Fitting an antibody Fv to a bacterial RNA-binding protein

The site on this bacterial RNA-binding protein poses a mixed chemical problem. Its strands and loops put oily side chains beside charges and exposed backbone, and a binder must cover the oily parts while compensating any polar group it takes out of water.

Target sequence: MAQTEHNDVILESTITCPHCGHQQLERMPVNACVHFYDCVGCGQMLRPRPGDCCVFCSYGSVKCPSCQ

Starting Fv: VH: EVQLVESGPALVKPTQTLTLTCSFSGFSLDDDNVMLSWIRQPPGKALEWLALIYHFEGEDYITYSSSLKTRLTISKDTSKSQVVLTMTNMDPVDTATYYCARTYPKNPGQGSAFDLWGRGTLVTVSS VL: QPVLTQPPSASGTPGQRVTISCSGSSSNIGRSYVSWYQQVPGTAPKLLIYGNSYRASGVPDRFSGSKSATSASLAISGLQSEDEADYYCAARDLSLGSEYVFGGGTKLTVL

Structure prediction before any mutation:
């Protein structure tokens, strides 16, 4: 198998807040990148770490759909 | 003094491309805490958010309204302290006052809000 | 259709208390902060409330905001004639990425 298309995109990802440790299960949008996100636990605005395309790539258990 | 000023054509014909410029002073888009948005309001109607741009830790981020994203392009010119919005294929329903607005978090963990607005510029789309 | 639902109009007499509702969903109000804007006709909007309940600088304390579940409310006590304006709520919507959404606006008339 040389390369697999994105046939089984995972839409659920658990964000772990780097500030307070709160874990929040989220359903990721398919057609949009999430560039900022308010932590449900502490309210701090999360933004992607350098080199990451979205907050799910930085803090999520599963990368955003476009990066899968 | 912190200011935002919108500029662009008052009249655009259907199918033409609109280009709007937001000139700002008193702050920098290289400030990680600042985001700049375009918002429009058709006469007598509600506000509609269009796009934003911001800088964070060496990278620029752009988000477009999902309903309009195929028609919108936002960019910045840091040497001129300007943000430019381009909207293609204009139609009479796009007649609106177009605002440039700054988004800034007031305190950590309190979310961001549009704390500074330009005066707006009316764009009429008519043959 | 606006993503956030507001009543199109509200009214009150001077000195009374008026509330303006803003109904959303778990993807917007239920997960992000609400802000409120006042727009006097012919002028740009002005920030009133951010972070659900904090007043912006210079906003009188008779303006207050609150949020419960997927709904938010703006209350204006001691209503004055200069409060006659359009009022908009706003929030981000996670289902739309990092997109901001506005309510349809409420025209407040002071009788």
């Amino acid at each position: 198998m040389a390369q697999t298309e994105h046939n089984d995109v995972i839409l659920e990802s658990t964000i772990t807040c780097p500030h307070c440790g709160h874990q929040q299960l989220e359903r990721m949008p398919v057609n949009a990148c999430v560039h900022f996100y308010d932590c449900v636990g502490c309210g701090q605005m999360l933004r992607p770490r350098p080199g990451d395309c979205c907050v799910f790539c930085s803090y999520g258990s599963v990368k955003c759909p476009s990066c899968q | 003094e912190v200011q935002l000023v919108e500029s662009g054509p008052a009249l655009v014909k259907p199918t033409q491309t609109l280009t709007l410029t937001c000139s700002f002073s008193g702050f920098s888009l290289d400030d990680d805490n600042v985001m700049l948005s375009w918002i429009r309001q058709p006469p007598g109607k509600a506000l509609e958010w269009l796009a934003l741009i911001y800088h964070f830790e060496g990278e620029d981020y752009i988000t477009y309204s999902s309903s309009l994203k195929t028609r919108l392009t936002i960019s910045k010119d840091t040497s001129k302290s300007q943000v430019v919005l381009t909207m293609t294929n204009m139609d009479p329903v796009d007649t609106a006052t177009y605002y440039c607005a700054r988004t800034y978090p007031k305190n950590p963990g309190q979310g961001s809000a549009f704390d500074l607005w330009g005066r707006g510029t009316l764009v009429t789309v008519s043959s | 259709q606006p993503v956030l639902t507001q009543p199109p109009s509200a009214s009150g007499t001077p000195g009374q208390r008026v509330t303006i509702s803003c109904s959303g969903s778990s993807s917007n109000i239920g997960r992000s902060y609400v802000s409120w804007y006042q727009q006097v006709p012919g002028t740009a909007p002005k920030l009133l409330i951010y972070g659900n309940s904090y007043r912006a600088s210079g906003v009188p304390d008779r303006f207050s905001g609150s949020k419960s579940a997927t709904s938010a409310s703006l209350a204006i006590s001691g209503l004055q004639s200069e409060d006659e304006a359009d009022y908009y709520c706003a929030a981000r919507d996670l289902s739309l990425g990092s997109e901001y959404v506005f309510g349809g606006g409420t025209k407040l008339t002071v009788l």

All structures and binding outcomes here are computed rather than measured. Numbering runs sequentially along each chain, not by an antibody scheme. Binder residues are marked heavy or light, and unmarked residues belong to the target. Each trial modifies the incumbent, the best design so far, and is compared with it.

Q: Light S98, in CDR-L3, rests against target F36 and hydrogen-bonds to the backbone of H35 and F36. True or false: light S98->D weakens predicted binding.

A: False. Predicted binding strengthens, and this becomes the incumbent. The aspartate contacts V34, H35 and F36, and bonds to both the backbone and side chain of H35, though the F36 backbone bond is lost. A carboxylate probably makes a better partner for the histidine than a short hydroxyl does.

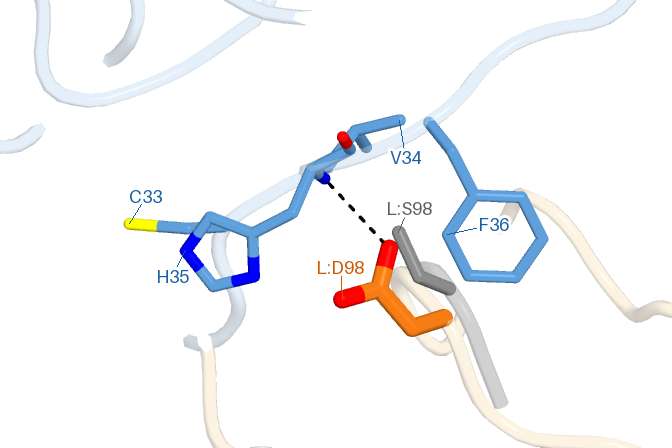
Light S98->D, with the old side chain gray, the new one orange, and target C33, V34, H35 and F36 blue. These views use one predicted model apiece and draw its polar contacts as dashes; the discussion ignores those that don't recur across predictions.

Q: Heavy P108, in CDR-H3, touches target Q44, and light Y100, in CDR-L3, touches F36. Will heavy P108->A with light Y100->M let the binder engage more strongly?

A: No, it is predicted to bind about as strongly, and the incumbent stays. The alanine meets G43, while the methionine finds no lasting contact. Light D98 picks up a bond to the F36 backbone, so small gains and losses may cancel.

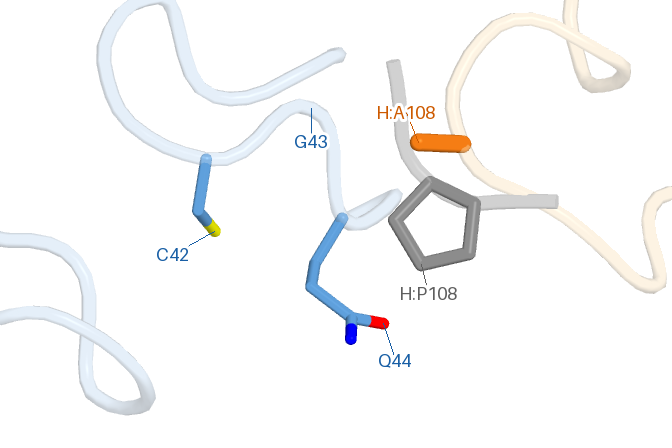
Heavy P108->A with target C42, G43 and Q44.

Q: Light Y33, in CDR-L1, lies against target D38. If light Y33->K were made, would binding suffer?

A: No, predicted binding improves, and the lysine is carried forward. It forms a salt bridge with D38, bonds to it through its own backbone, and also bonds to the G43 backbone. Giving this acid a positive partner likely outweighs the few heavy-chain contacts lost.

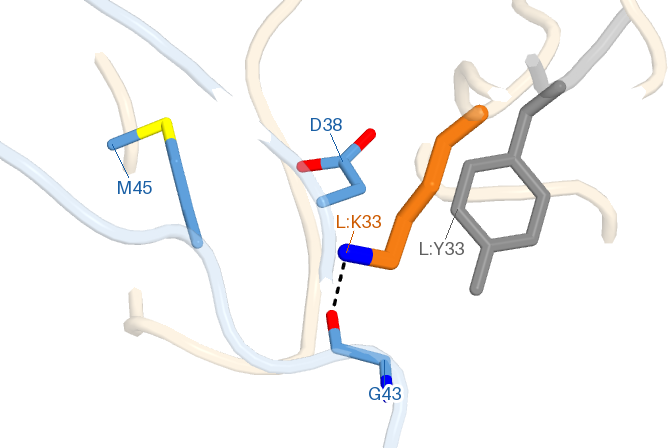
Light Y33->K with target D38, G43 and M45.

Q: Next door, light S32 only grazes target D38. Does the light S32->D variant represent an improvement?

A: No, a large regression is predicted, so the serine stays. The new carboxylate sits close to D38, and light K33 loses its backbone bond to that residue. Repulsion between like charges is the likely cause.

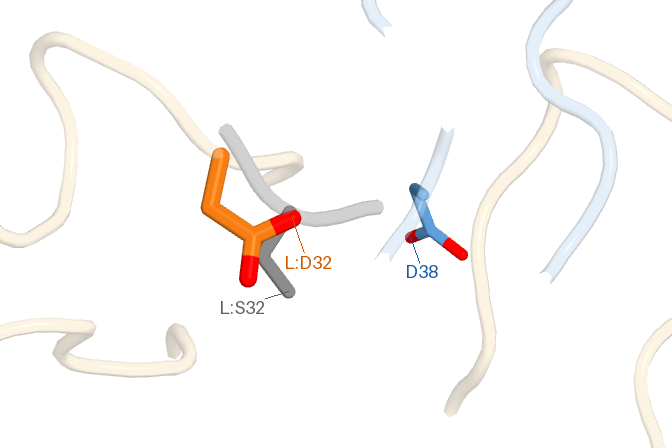
Light S32->D with target D38.

Q: In the incumbent, heavy P108 shares a backbone-to-backbone hydrogen bond with target M45. Would heavy P108->L hurt how the binder sticks?

A: No, the prediction shows no real effect, and the proline is retained. The leucine makes no consistent target contact. The contacts do not explain why losing the bond costs so little.

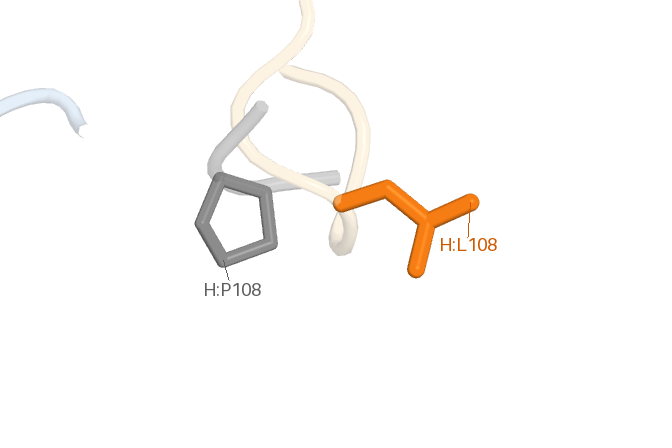
Heavy P108->L, with the old binder laid onto the new pose and no target residue near enough to draw.

Q: Heavy Y54, in CDR-H2, hydrogen-bonds to target H35 and leans on F36. If we introduced heavy Y54->L, should we expect the binder to improve?

A: No, expect a decline, which leaves the incumbent in place. The leucine still touches H35 and F36, but across the interface light K33 loses its salt bridge and backbone bond to D38. A branched side chain may seat the binder differently from a flat ring.

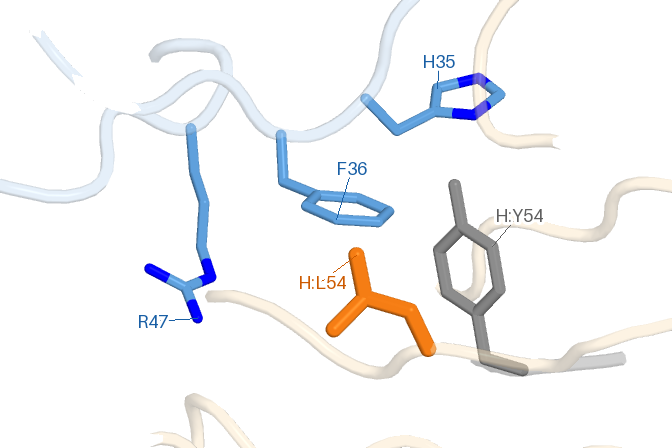
Heavy Y54->L with target H35, F36 and R47.

Q: Heavy Y54 meets target H35 and F36, heavy G109 in CDR-H3 skims G43 and Q44, and light D98 holds the stretch from V34 to F36. True or false: combining heavy Y54->F, heavy G109->D and light D98->P weakens predicted binding.

A: True, predicted binding is far weaker, and none is kept. No reliable pose emerges, so new contacts cannot be read. Proline lacks both the carboxylate and the backbone NH of light D98, making it a suspect, but the three effects cannot be separated.

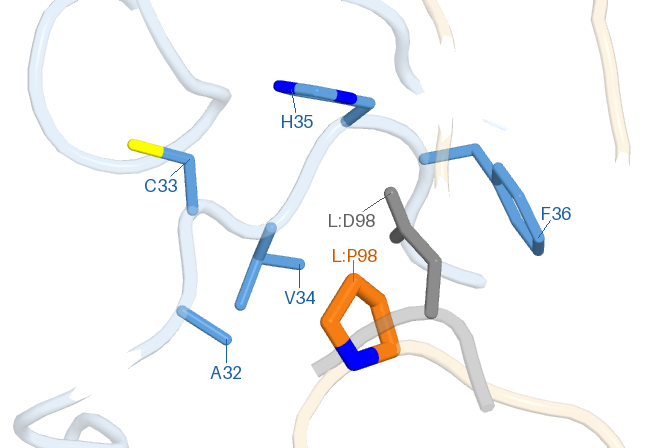
Light D98->P with target A32, C33, V34, H35 and F36.

Q: Light D98 bonds to the side chain of target H35 and the backbone of H35 and F36. Will light D98->G alone let the binder engage more strongly?

A: No, it is predicted to bind less strongly, and the aspartate stays. Glycine only brushes F36, and the hydrogen bonds at this position vanish. New heavy-chain contacts apparently cannot replace that polar anchor.

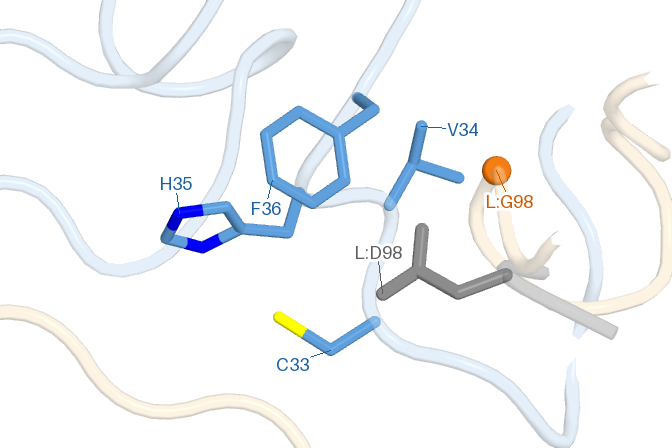
Light D98->G with target C33, V34, H35 and F36.

Q: In CDR-H2, heavy F56 lies on target R47 and heavy E57 on P50, while light L94 in CDR-L3 touches E26, V34 and Y37. If heavy F56->Y, heavy E57->Y and light L94->I were made, would binding suffer?

A: No, modelled binding improves, and all three enter the incumbent. Heavy Y56 covers R47 and P48 and bonds to the P48 backbone, heavy Y57 rests on P50, and light I94 keeps V34 and Y37. The added hydrogen bond and the pairing of aromatic rings with prolines may both help, though no substitution can be credited alone.

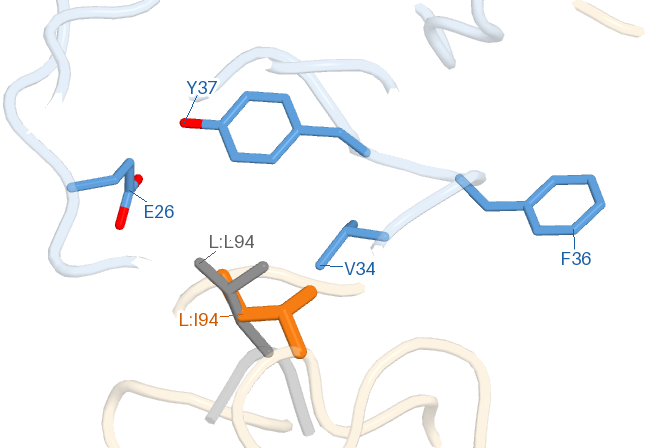
Light L94->I with target E26, V34, F36 and Y37.

Q: Light I94 sits against target V34 and Y37, and nearby light L96 hardly reaches A32. Does the variant with light I94->F and light L96->W represent an improvement?

A: No, it is a severe predicted regression and is discarded. The binder cannot be placed with confidence. Two larger side chains may overcrowd CDR-L3 against the target, but there are no contacts to confirm this.

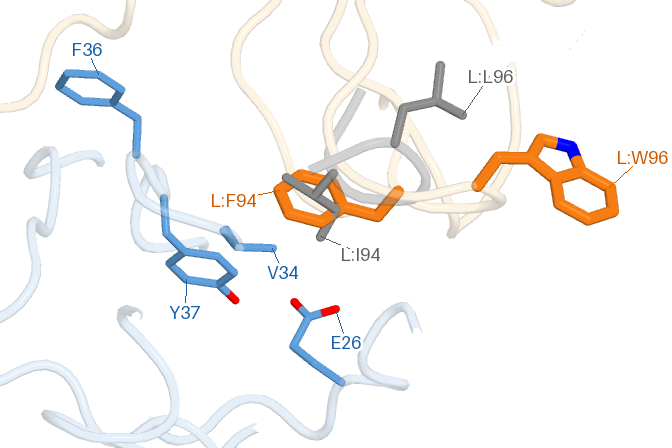
Light I94->F and light L96->W with target E26, V34, F36 and Y37.

Q: Heavy N33, in CDR-H1, makes glancing contact with target R47, and light I94 still covers V34 and Y37. Would heavy N33->D with light I94->T hurt how the binder sticks?

A: Yes, it is predicted to hurt, so neither is adopted. The pose shifts, the aspartate finds no stable partner, and the threonine merely grazes A32 and V34. Lost hydrophobic packing is a plausible cause, although the aspartate may contribute.

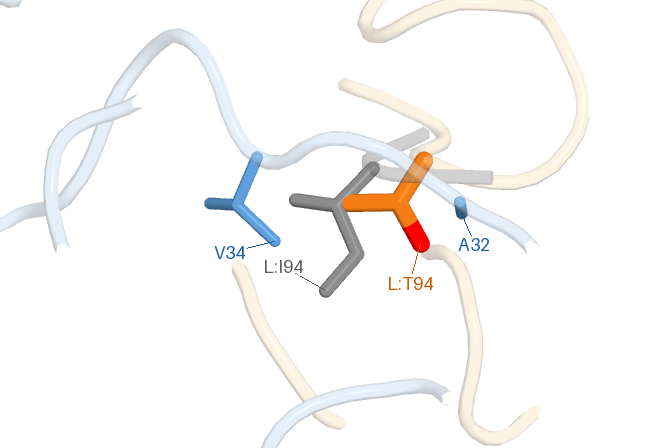
Light I94->T with target A32 and V34, the old binder laid onto the new pose.

Q: Heavy Y61 in CDR-H2 touches target H35, light R31 in CDR-L1 touches V40 and forms a salt bridge with E26, and light R92 in CDR-L3 lies on F36. If we introduced heavy Y61->L, light R31->H and light R92->I, should we expect improvement?

A: No, expect a steep decline, and the incumbent stands. The model gives no trustworthy pose. Removing a ring and two arginines probably strips away too much packing and positive charge, but the share of each is unknown.

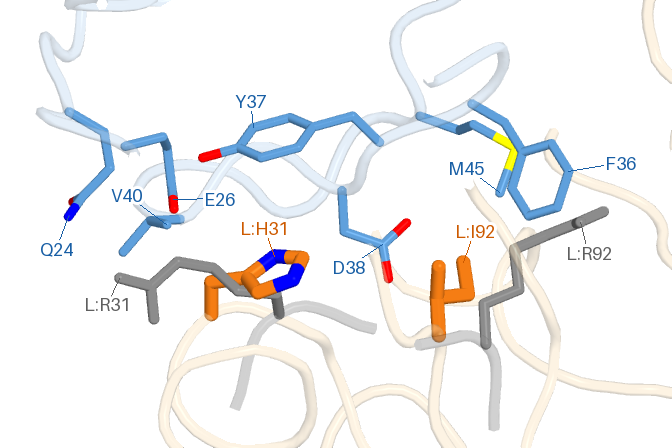
Light R31->H and light R92->I with target residues including E26, F36, D38 and V40.

Q: Heavy M35, in CDR-H1, contacts target F36, while heavy G109 scarcely meets G43 and Q44. True or false: heavy M35->E with heavy G109->W weakens predicted binding.

A: False. The pair is predicted to bind more strongly and is carried forward. The glutamate keeps the F36 contact, and the tryptophan settles against Q44. A broad ring where there was no side chain could explain the gain, but neither substitution is tested alone.

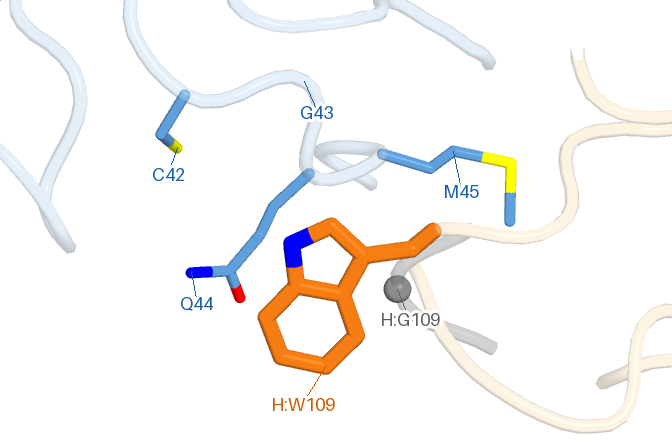
Heavy G109->W with target C42, G43, Q44 and M45.

Q: Heavy Y56 covers target R47 and P48 and bonds to the P48 backbone. Heavy P108 touches Q44 and bonds to the M45 backbone, and light G97 in CDR-L3 skims P29, A32, C33 and V34. Will heavy Y56->F, heavy P108->K and light G97->A let the binder engage more strongly?

A: No, far less strongly by prediction, and all are dropped. The phenylalanine and lysine keep the packing but lose the hydrogen bonds. The alanine presses on A32, and neighbouring light D98 loses its bond to the H35 side chain. The added methyl may disturb CDR-L3, or the lost bonds may add up.

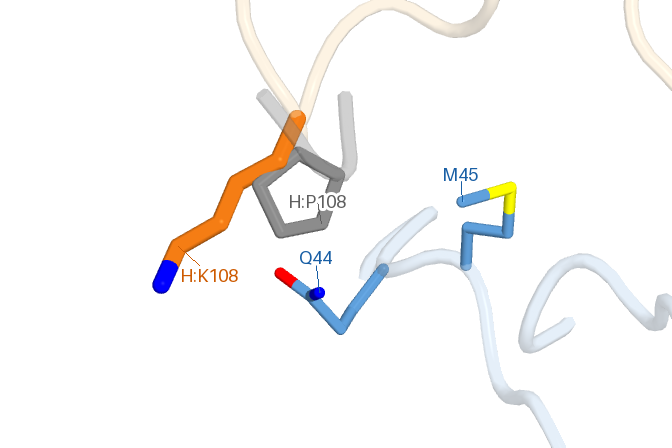
Heavy P108->K with target Q44 and M45.

Q: Heavy Y54 still bonds to target H35 and leans on F36. If heavy Y54->F were made alone, would binding suffer?

A: No, predicted binding holds steady, and the incumbent keeps its tyrosine. Phenylalanine contacts H35 and F36 without the hydrogen bond. Since leucine fares worse in an earlier incumbent, the ring seems to matter more than the hydroxyl.

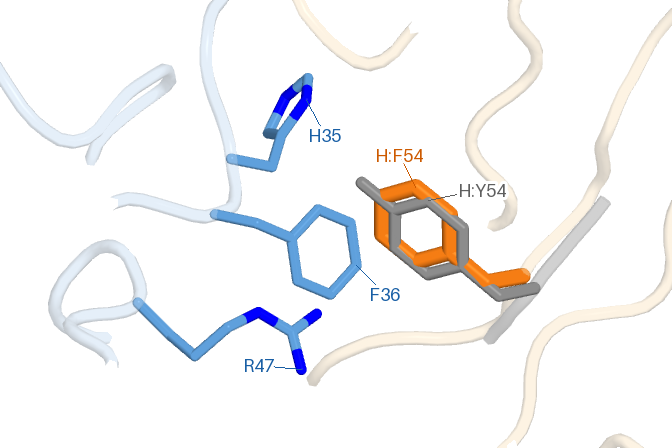
Heavy Y54->F with target H35, F36 and R47.

The best design overall carries heavy M35->E, heavy F56->Y, heavy E57->Y, heavy G109->W, light Y33->K, light L94->I and light S98->D. It is predicted to bind far better than the starting Fv, and its interface is modelled with confidence.

Final Fv: VH: EVQLVESGPALVKPTQTLTLTCSFSGFSLDDDNVELSWIRQPPGKALEWLALIYHYYGEDYITYSSSLKTRLTISKDTSKSQVVLTMTNMDPVDTATYYCARTYPKNPWQGSAFDLWGRGTLVTVSS VL: QPVLTQPPSASGTPGQRVTISCSGSSSNIGRSKVSWYQQVPGTAPKLLIYGNSYRASGVPDRFSGSKSATSASLAISGLQSEDEADYYCAARDISLGDEYVFGGGTKLTVL

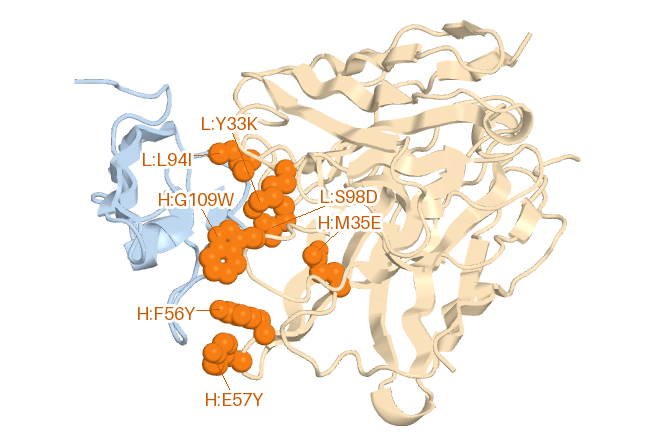
The whole final complex, with the target pale blue, the binder pale orange, and side chains that differ from the start as orange spheres.

The predictions favor a binder built around target H35 and F36, with an aspartate at light 98 for hydrogen bonds and an aromatic ring at heavy 54. They also favor a positive side chain at light 33, facing target D38. Single substitutions support each of these preferences.

Combined substitutions suggest, less firmly, keeping light R31 by E26, light R92 on F36 and heavy Y61 on H35. They also point to tyrosines at heavy 56 and 57 along the target loop from R47 to P50, a branched hydrophobic residue at light 94 against V34 and Y37, and tryptophan at heavy 109 against Q44, introduced alongside heavy E35. Heavy 108 appears to tolerate alanine or leucine.

The predictions argue against an acid at light 32 beside D38, glycine at light 98 and leucine at heavy 54. Added bulk at light 94, 96 or 97, threonine at light 94 and proline at light 98 also call for caution, although each appears only in combination with other substitutions.